# Side-chain substitutions in a minibinder against an Actinomycetes DUF4760 protein

The surface covered by the binder was a largely helical face of a DUF4760 domain-containing protein from Actinomycetes, mixing nonpolar patches with acidic and basic side chains. The 78-residue minibinder met it mainly through its third and fourth helices. All structures and outcomes here came from computational prediction, and real binding may differ.

Target sequence: MSVNWDAVGAVSDGISATIVTIACVYAYFQLREARVNRHLTALLAFQEKYHSIEAREFRRRLLSKEFGSPEEFDADRLSREDFHRFWQMLDQLEVLGVLVEKRHIDIDLVIACFHRSPPMVWAAVKPYIEARRATASPLESVHLENLVQRYRRSAGLPADFWDRLGVR

Starting binder: SDDDDDLDAMIDKFFSGMSKKQLRKLEKKFLKAGENNIKLSLEDRILLVFYSLWVVRRRKKGKATPLAEKVLDAVYGV

The predicted pose of the binder on its target:
């Protein structure tokens, strides 16, 4: 009976990956008090709410133009439930923008936790928000807009993302 | 800041030090979770954040991989 060195290697690799994962978690907790990004725990909770199944589904419907093109979009035509989800989404993104502006969190961490969502949402709602600024709410979503500009400067997204999205 | 630099260095050492086999196994775990809406444990969510940050940093160096992009799209969506 010969030893199966491939099997020994596979078991060793599995154990090593687990140990390294545990070490990363311990290192995270050990650095937590010395970290510049002191809001990571709150950000994880915020991110989990933002990426709930219901919120992701609403965003998919918005970005698939279920409510029309960006130029046609009108929050007043949404159902009561969709109206609530829309403004909740924008409020979440606006708070996130404020946290980046106040340097409570780093833009790269925002990109890591929220991915492509902020610039895609902004592109879908920008004409509606700008019209709203002109008539009733002059500061509406300004921090989300600033956040999208930080995304653009960070180069944290693929280079052709902005061309495909059509955001100016 | 010194604290951000320490975290960045640790994240880079951790993921760049993984074998290709180990890294693919981790990435497939996240991909499966994202595609099947499987709830990750707290530990795996923390690890996912660090992985995601590592990918963001590698994009800036032109080193992000197609598999990494697929993982993030599956887990986060839009």
């Amino acid at each position: 009976m010969s030893v199966n060195w491939d099997a020994v290697g596979a078991v060793s690799d599995g154990i090593s990956a687990t140990i390294v994962t545990i070490a990363c978690v311990y290192a995270y907790f050990q650095l937590r008090e010395a970290r510049v990004n002191r809001h990571l725990t709150a950000l994880l909770a915020f991110q989990e709410k933002y990426h709930s199944i219901e919120a992701r589904e609403f965003r998919r419907r918005l970005l698939s133009k279920e409510f029309g093109s960006p130029e046609e979009f009108d929050a007043d035509r949404l159902s009561r439930e969709d109206f609530h989800r829309f403004w909740q989404m924008l409020d979440q993104l606006e708070v996130l923008g404020v946290l980046v502006e106040k340097r409570h969190i780093d833009i790269d961490l925002v990109i890591a936790c929220f991915h492509r969502s902020p610039p895609m949402v902004w592109a879908a709602v920008k004409p509606y928000i700008e019209a709203r600024r002109a008539t009733a709410s002059p500061l509406e979503s300004v921090h989300l807009e600033n956040l999208v500009q930080r995304y653009r400067r960070s180069a944290g997204l693929p280079a052709d993302f902005w061309d495909r999205l059509g955001v100016r | 800041s010194d604290d951000d630099d320490d975290l960045d260095a640790m994240i880079d050492k951790f993921f760049s030090g993984m074998s290709k086999k180990q890294l693919r196994k981790l990435e497939k775990k996240f991909l499966k979770a994202g595609e099947n809406n499987i709830k990750l444990s707290l530990e795996d969510r923390i690890l996912l954040v660090f992985y995601s940050l590592w990918v963001v940093r590698r994009r800036k160096k032109g080193k992000a991989t197609p598999l990494a992009e697929k993982v993030l799209d599956a887990v986060y969506g839009v």

## Design 1

V75Q, Y76F and V78F altered the binder's C-terminus. Val75 had grazed the target's Arg56; Tyr76 had lain against His51, Ala112, Cys113 and His115, hydrogen-bonding to Gln47; Val78 had touched Arg59, Arg60, Leu63 and Met120.

It would seem that these substitutions left predicted affinity about where it was, so the starting binder was retained. In a shifted pose, Phe76 lacked the Gln47 bond, while Gln75 gained a backbone bond to target Arg56. Gains and losses may have cancelled.

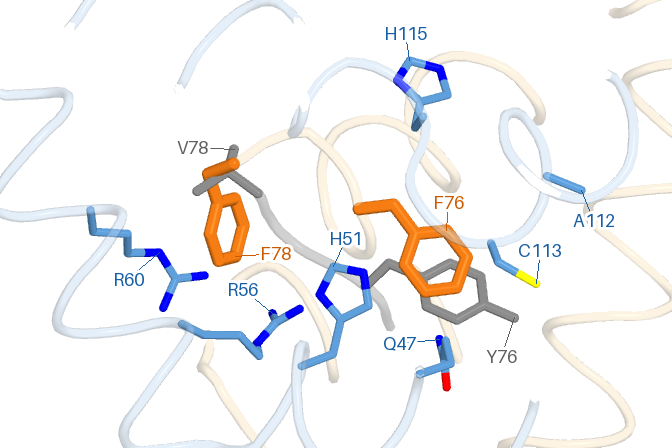
Y76F and V78F (old side chains gray, new orange) with target residues (blue) including Gln47, His51, Arg60 and His115. Each close-up shows one of several predicted models, with close polar atoms joined by dashes; the discussion ignores those that don't recur across predictions.

## Design 2

M10A shortened a first-helix residue resting on the target's Ala27. R57K replaced a third-helix arginine salt-bridged to target Asp106 and Asp108.

What the pair did was strengthen predicted binding, making this the best design so far. Ala10 touched target Phe29, and Lys57 kept only the Asp108 bridge. One bridge apparently sufficed, though the contacts did not explain the gain.

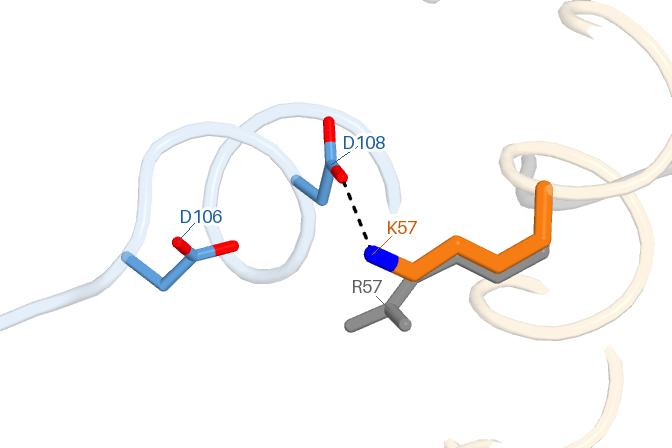
R57K beside target Asp106 and Asp108.

## Design 3

L7F, N37E and R45E came next. Leu7 had brushed the target's Val36, and the loop residue Asn37 had hydrogen-bonded to Arg56. Arg45, in the third helix, had engaged target Leu44 and salt-bridged Glu48.

The computed verdict was a loss, and design 2 stood. Phe7 reached target Phe29, but neither glutamate held a steady contact. Reversing the charge opposite Glu48 probably turned attraction into repulsion.

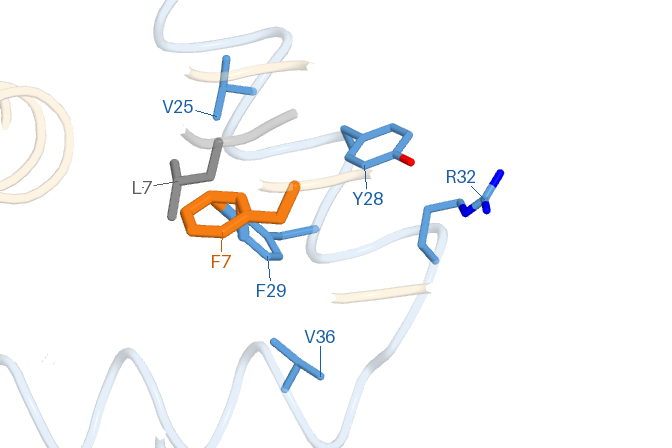
L7F near target Phe29, Arg32 and Val36.

## Design 4

R45K, S52A and L53F all lay in the third helix. Arg45 had paired with the target's Glu48, Ser52 had rested on Ala112, and Leu53 on Asp108 and Ala112.

Predicted affinity appeared much lower, and the set was discarded. Lys45 kept the salt bridge and Phe53 added target Leu109, but the binder moved and its Tyr76 lost a bond to Ala112's backbone. The larger ring may have disturbed a close fit.

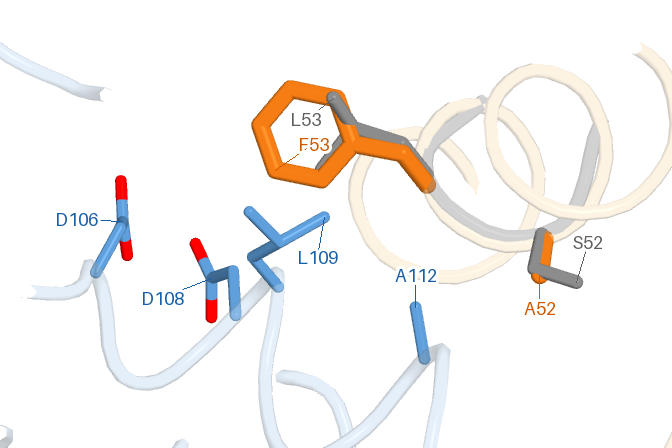
L53F and S52A by target Asp108, Leu109 and Ala112, with the old binder laid onto the new pose.

## Design 5

N37D, K60G and V78F were combined. Asn37 had bonded to the target's Arg56, Lys60 had bridged to Asp108, and Val78 had touched Arg59, Leu63 and Met120.

Their effect was to reduce modelled binding sharply, and none was kept. No reliable pose emerged. Since design 1 had accommodated V78F, suspicion fell on the other two, particularly glycine, which removed a salt bridge and tends to destabilize helices.

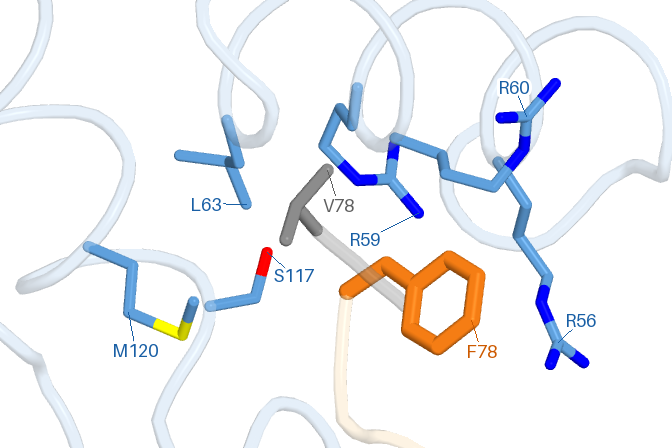
V78F among target Arg59, Arg60, Leu63 and Met120.

## Design 6

R45S and L53K replaced the binder's partner for target Glu48 and the leucine covering target Asp108 and Ala112.

The prediction was a heavy loss, leaving design 2 in place. The binder could not be positioned with confidence. Serine could not form the salt bridge, and lysine probably suited the nonpolar Ala112 poorly, despite the acid nearby.

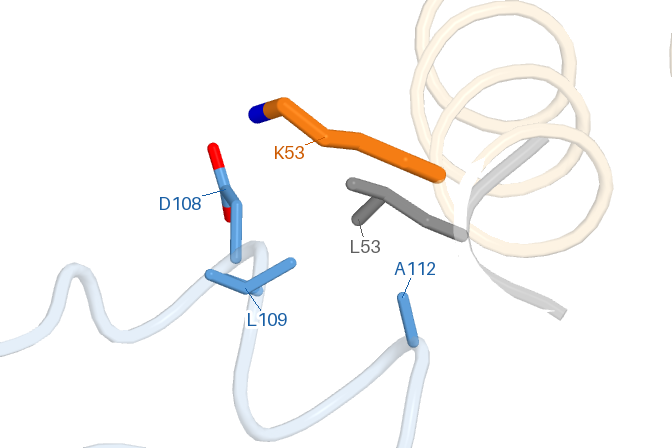
L53K facing target Asp108, Leu109 and Ala112.

## Design 7

D6E lengthened a first-helix acid bridged to the target's Arg32. Y76F removed the hydroxyl from a ring lying against target His51, Cys113 and His115.

These substitutions seemed to raise predicted affinity, giving a new best design so far. Glu6 made no lasting contact, whereas Phe76 added target Gln47 to its packing. As the pose shifted, binder Ser52 bonded to the Ala112 backbone and binder Arg59 to His115. The hydroxyl looked dispensable, although Y76F had brought no net gain with its design 1 companions.

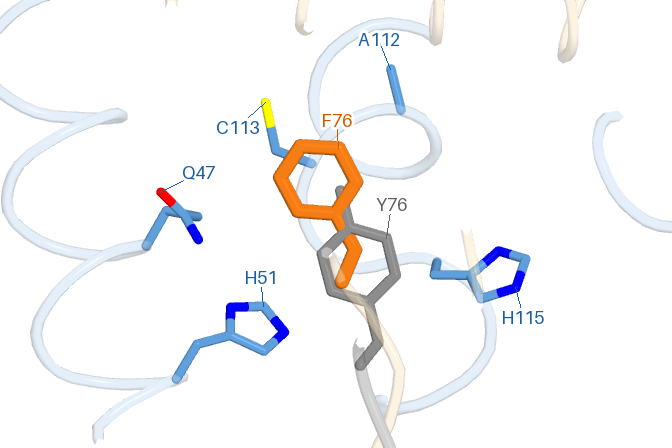
Y76F surrounded by target Gln47, His51, Ala112, Cys113 and His115.

## Design 8

R45M and V78D followed. Arg45 had engaged the target's Leu44, Gln47 and Glu48; the terminal Val78 had rested on target Arg59 and Arg60.

What they did was weaken predicted binding greatly, so design 7 stood. Asp78 salt-bridged target Arg59, but Met45 only skimmed Gln47, and in the altered pose binder Phe76 lost contacts. The new bridge apparently could not offset losing the one to Glu48.

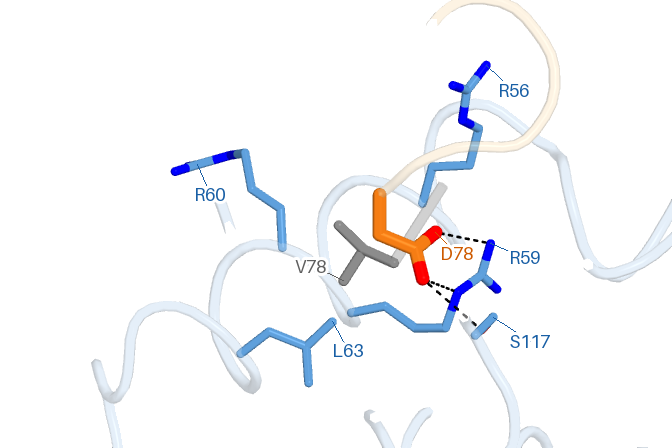
V78D near target Arg59, Leu63 and Ser117.

## Design 9

E6M replaced a residue without a regular partner. D73E extended a fourth-helix acid bonded to the target's His115 and Arg116.

The computed verdict was a large loss, and both were dropped. Met6 found no partner and Glu73 kept both interactions, so the local contacts explained little. The extra methylene may have contributed to a shift that separated binder Arg45 from target Leu44.

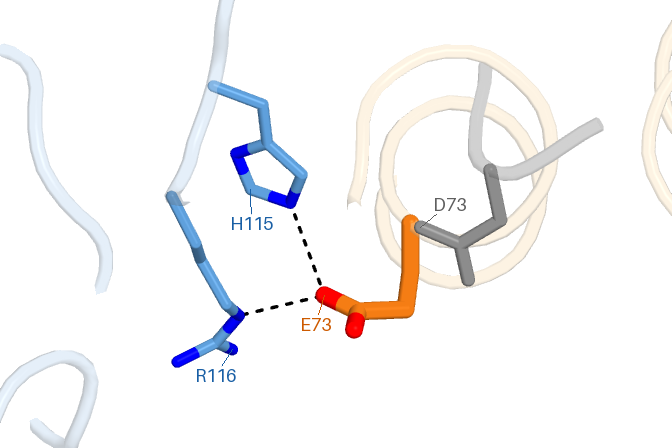
D73E with target His115 and Arg116.

## Design 10

R45K, F50L and L67M were introduced together. Arg45 had contacted the target's Leu44, Gln47 and Glu48, while Phe50 and Leu67 had made no consistent contact.

Affinity appeared higher in the prediction, and this became the best design so far. Lys45 preserved all three partners, Leu50 reached target Ala27, and Met67 remained unengaged. The added nonpolar packing may have helped. Lysine's compatibility here suggested that design 4 had suffered from its other substitutions.

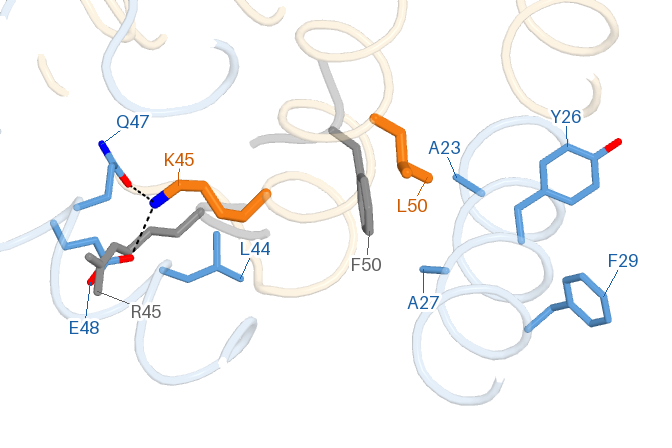
R45K and F50L with target Ala27, Leu44, Gln47 and Glu48.

## Design 11

F14A trimmed a first-helix ring with no steady target contact. L53F enlarged the residue covering target Asp108, Leu109 and Ala112.

The effect was reduced binding in the model, and design 10 was retained. Phe53 had the same neighbours, but binder Lys45 lost its bond to target Gln47. As in design 4, extra bulk may have fitted poorly, though removing Phe14 could also have loosened the binder's fold.

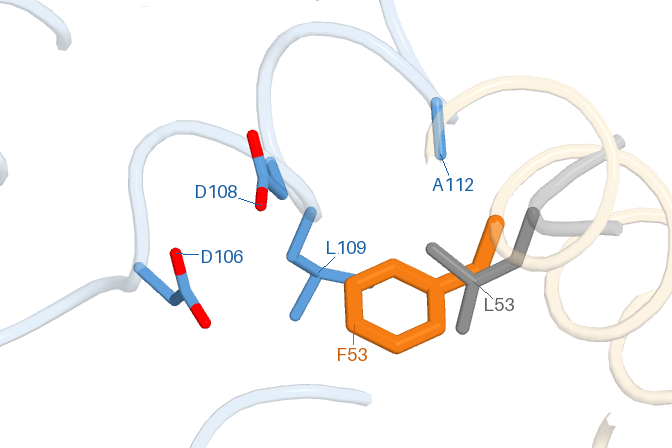
L53F against target Asp108, Leu109 and Ala112.

## Design 12

D4F replaced an N-terminal acid close to the target's like-charged Asp106. S52A removed the hydroxyl bonded to the backbone of target Ala112.

The predicted result was a steep loss, and neither was carried forward. Phe4 settled on target Leu109, but Ala52 could only pack, and the shifted binder's Lys45 left target Leu44 and Gln47. Both designs containing S52A fared badly, suggesting that the hydroxyl mattered.

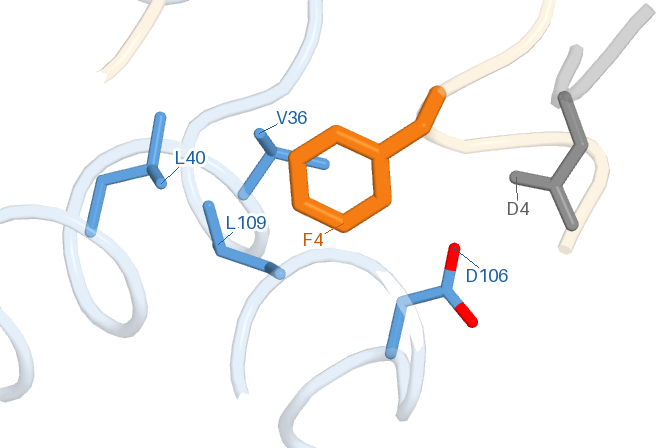
D4F near target Asp106 and Leu109.

## Design 13

Q22L altered a second-helix residue that had grazed the target's Ile15. L72F enlarged a fourth-helix residue lying on target His115.

It would seem that predicted affinity fell a long way, so design 10 stood. Leu22 held no contact, while Phe72 stayed on His115. The ring may have displaced the binder, whose Lys45 again lost target Leu44 and Gln47.

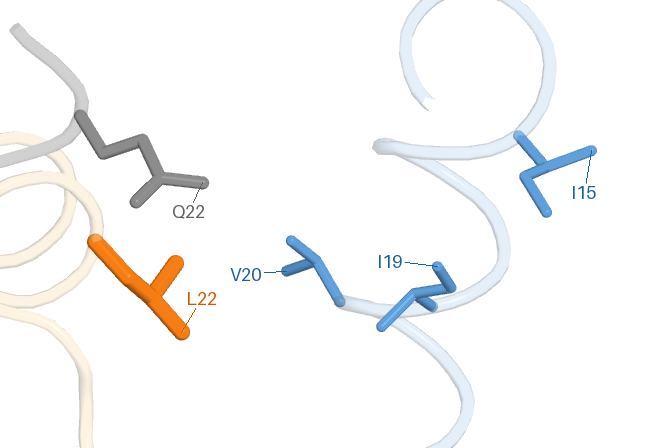
Q22L near target Ile15, Ile19 and Val20.

## Design 14

N37G removed a loop side chain touching the target's Ile53. S52W placed tryptophan where serine had bonded to target Ala112.

What these did was cut modelled binding severely, and both were rejected. No trustworthy pose was obtained. Tryptophan was probably too large for a site so near the target's backbone.

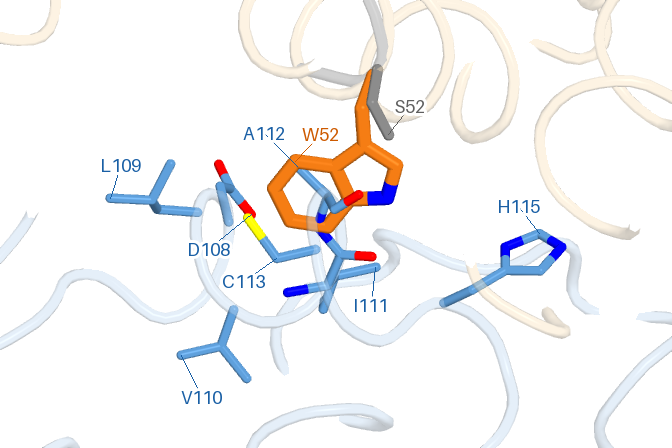
S52W by target Ile111, Ala112 and Cys113, with the variant laid onto the earlier design's pose.

## Design 15

D44F, V49Y and K57R all lay in the third helix. Asp44 had skimmed the target's Val20, Val49 had rested on Cys113, and Lys57 had bridged to Asp108.

The computed verdict was a large loss. Phe44 packed against Val20, and Arg57 kept the bridge. Tyr49 reached target Leu44 and Gln47 while binder Lys45 lost both, suggesting competition for the same space.

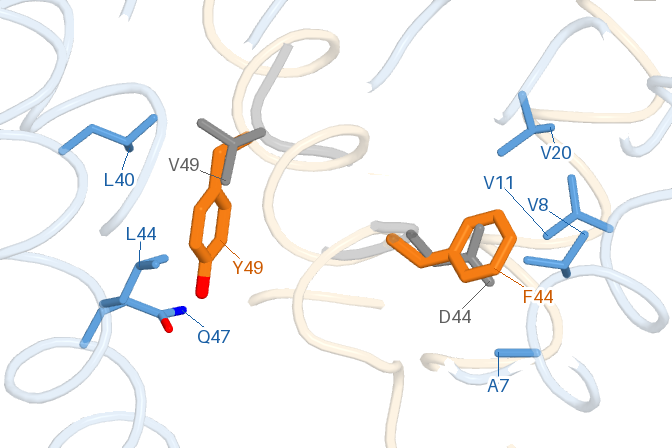
V49Y and D44F with target Val20, Leu44 and Gln47.

## What the predictions favored

Design 10 was the best overall, with a confidently modelled interface and far better predicted binding than the starting binder. It carried D6E, M10A, R45K, F50L, R57K, L67M and Y76F.

Final binder: SDDDDELDAAIDKFFSGMSKKQLRKLEKKFLKAGENNIKLSLEDKILLVLYSLWVVKRRKKGKATPMAEKVLDAVFGV

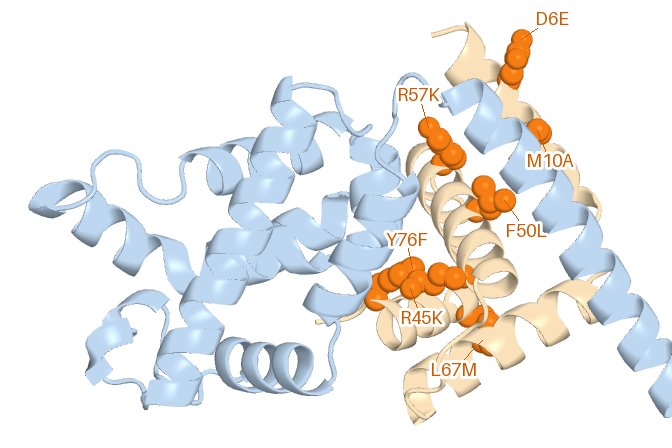
The final complex, with the target pale blue, the binder pale orange and side chains differing from the start as orange spheres.

No substitution was tested alone, so individual preferences remained inferences. The predictions favored compact third-helix side chains over the target's Ala112 and Cys113: binder Val49, Leu53 and Val56 for nonpolar packing, and Ser52 for a hydrogen bond to the backbone. Positive charges flanked them, with binder Lys45 facing target Glu48, and Lys57 and Lys60 facing Asp108. In the fourth helix, Phe76 lay between the target's His51 and His115, Leu72 covered His115, and the acids Glu69 and Asp73 paired with Arg116.

The predictions argued against aromatic bulk at binder positions 49, 52, 53 and 72, against losing Asn37 or the Ser52 hydroxyl, and against removing the positive charge at 45 or 60.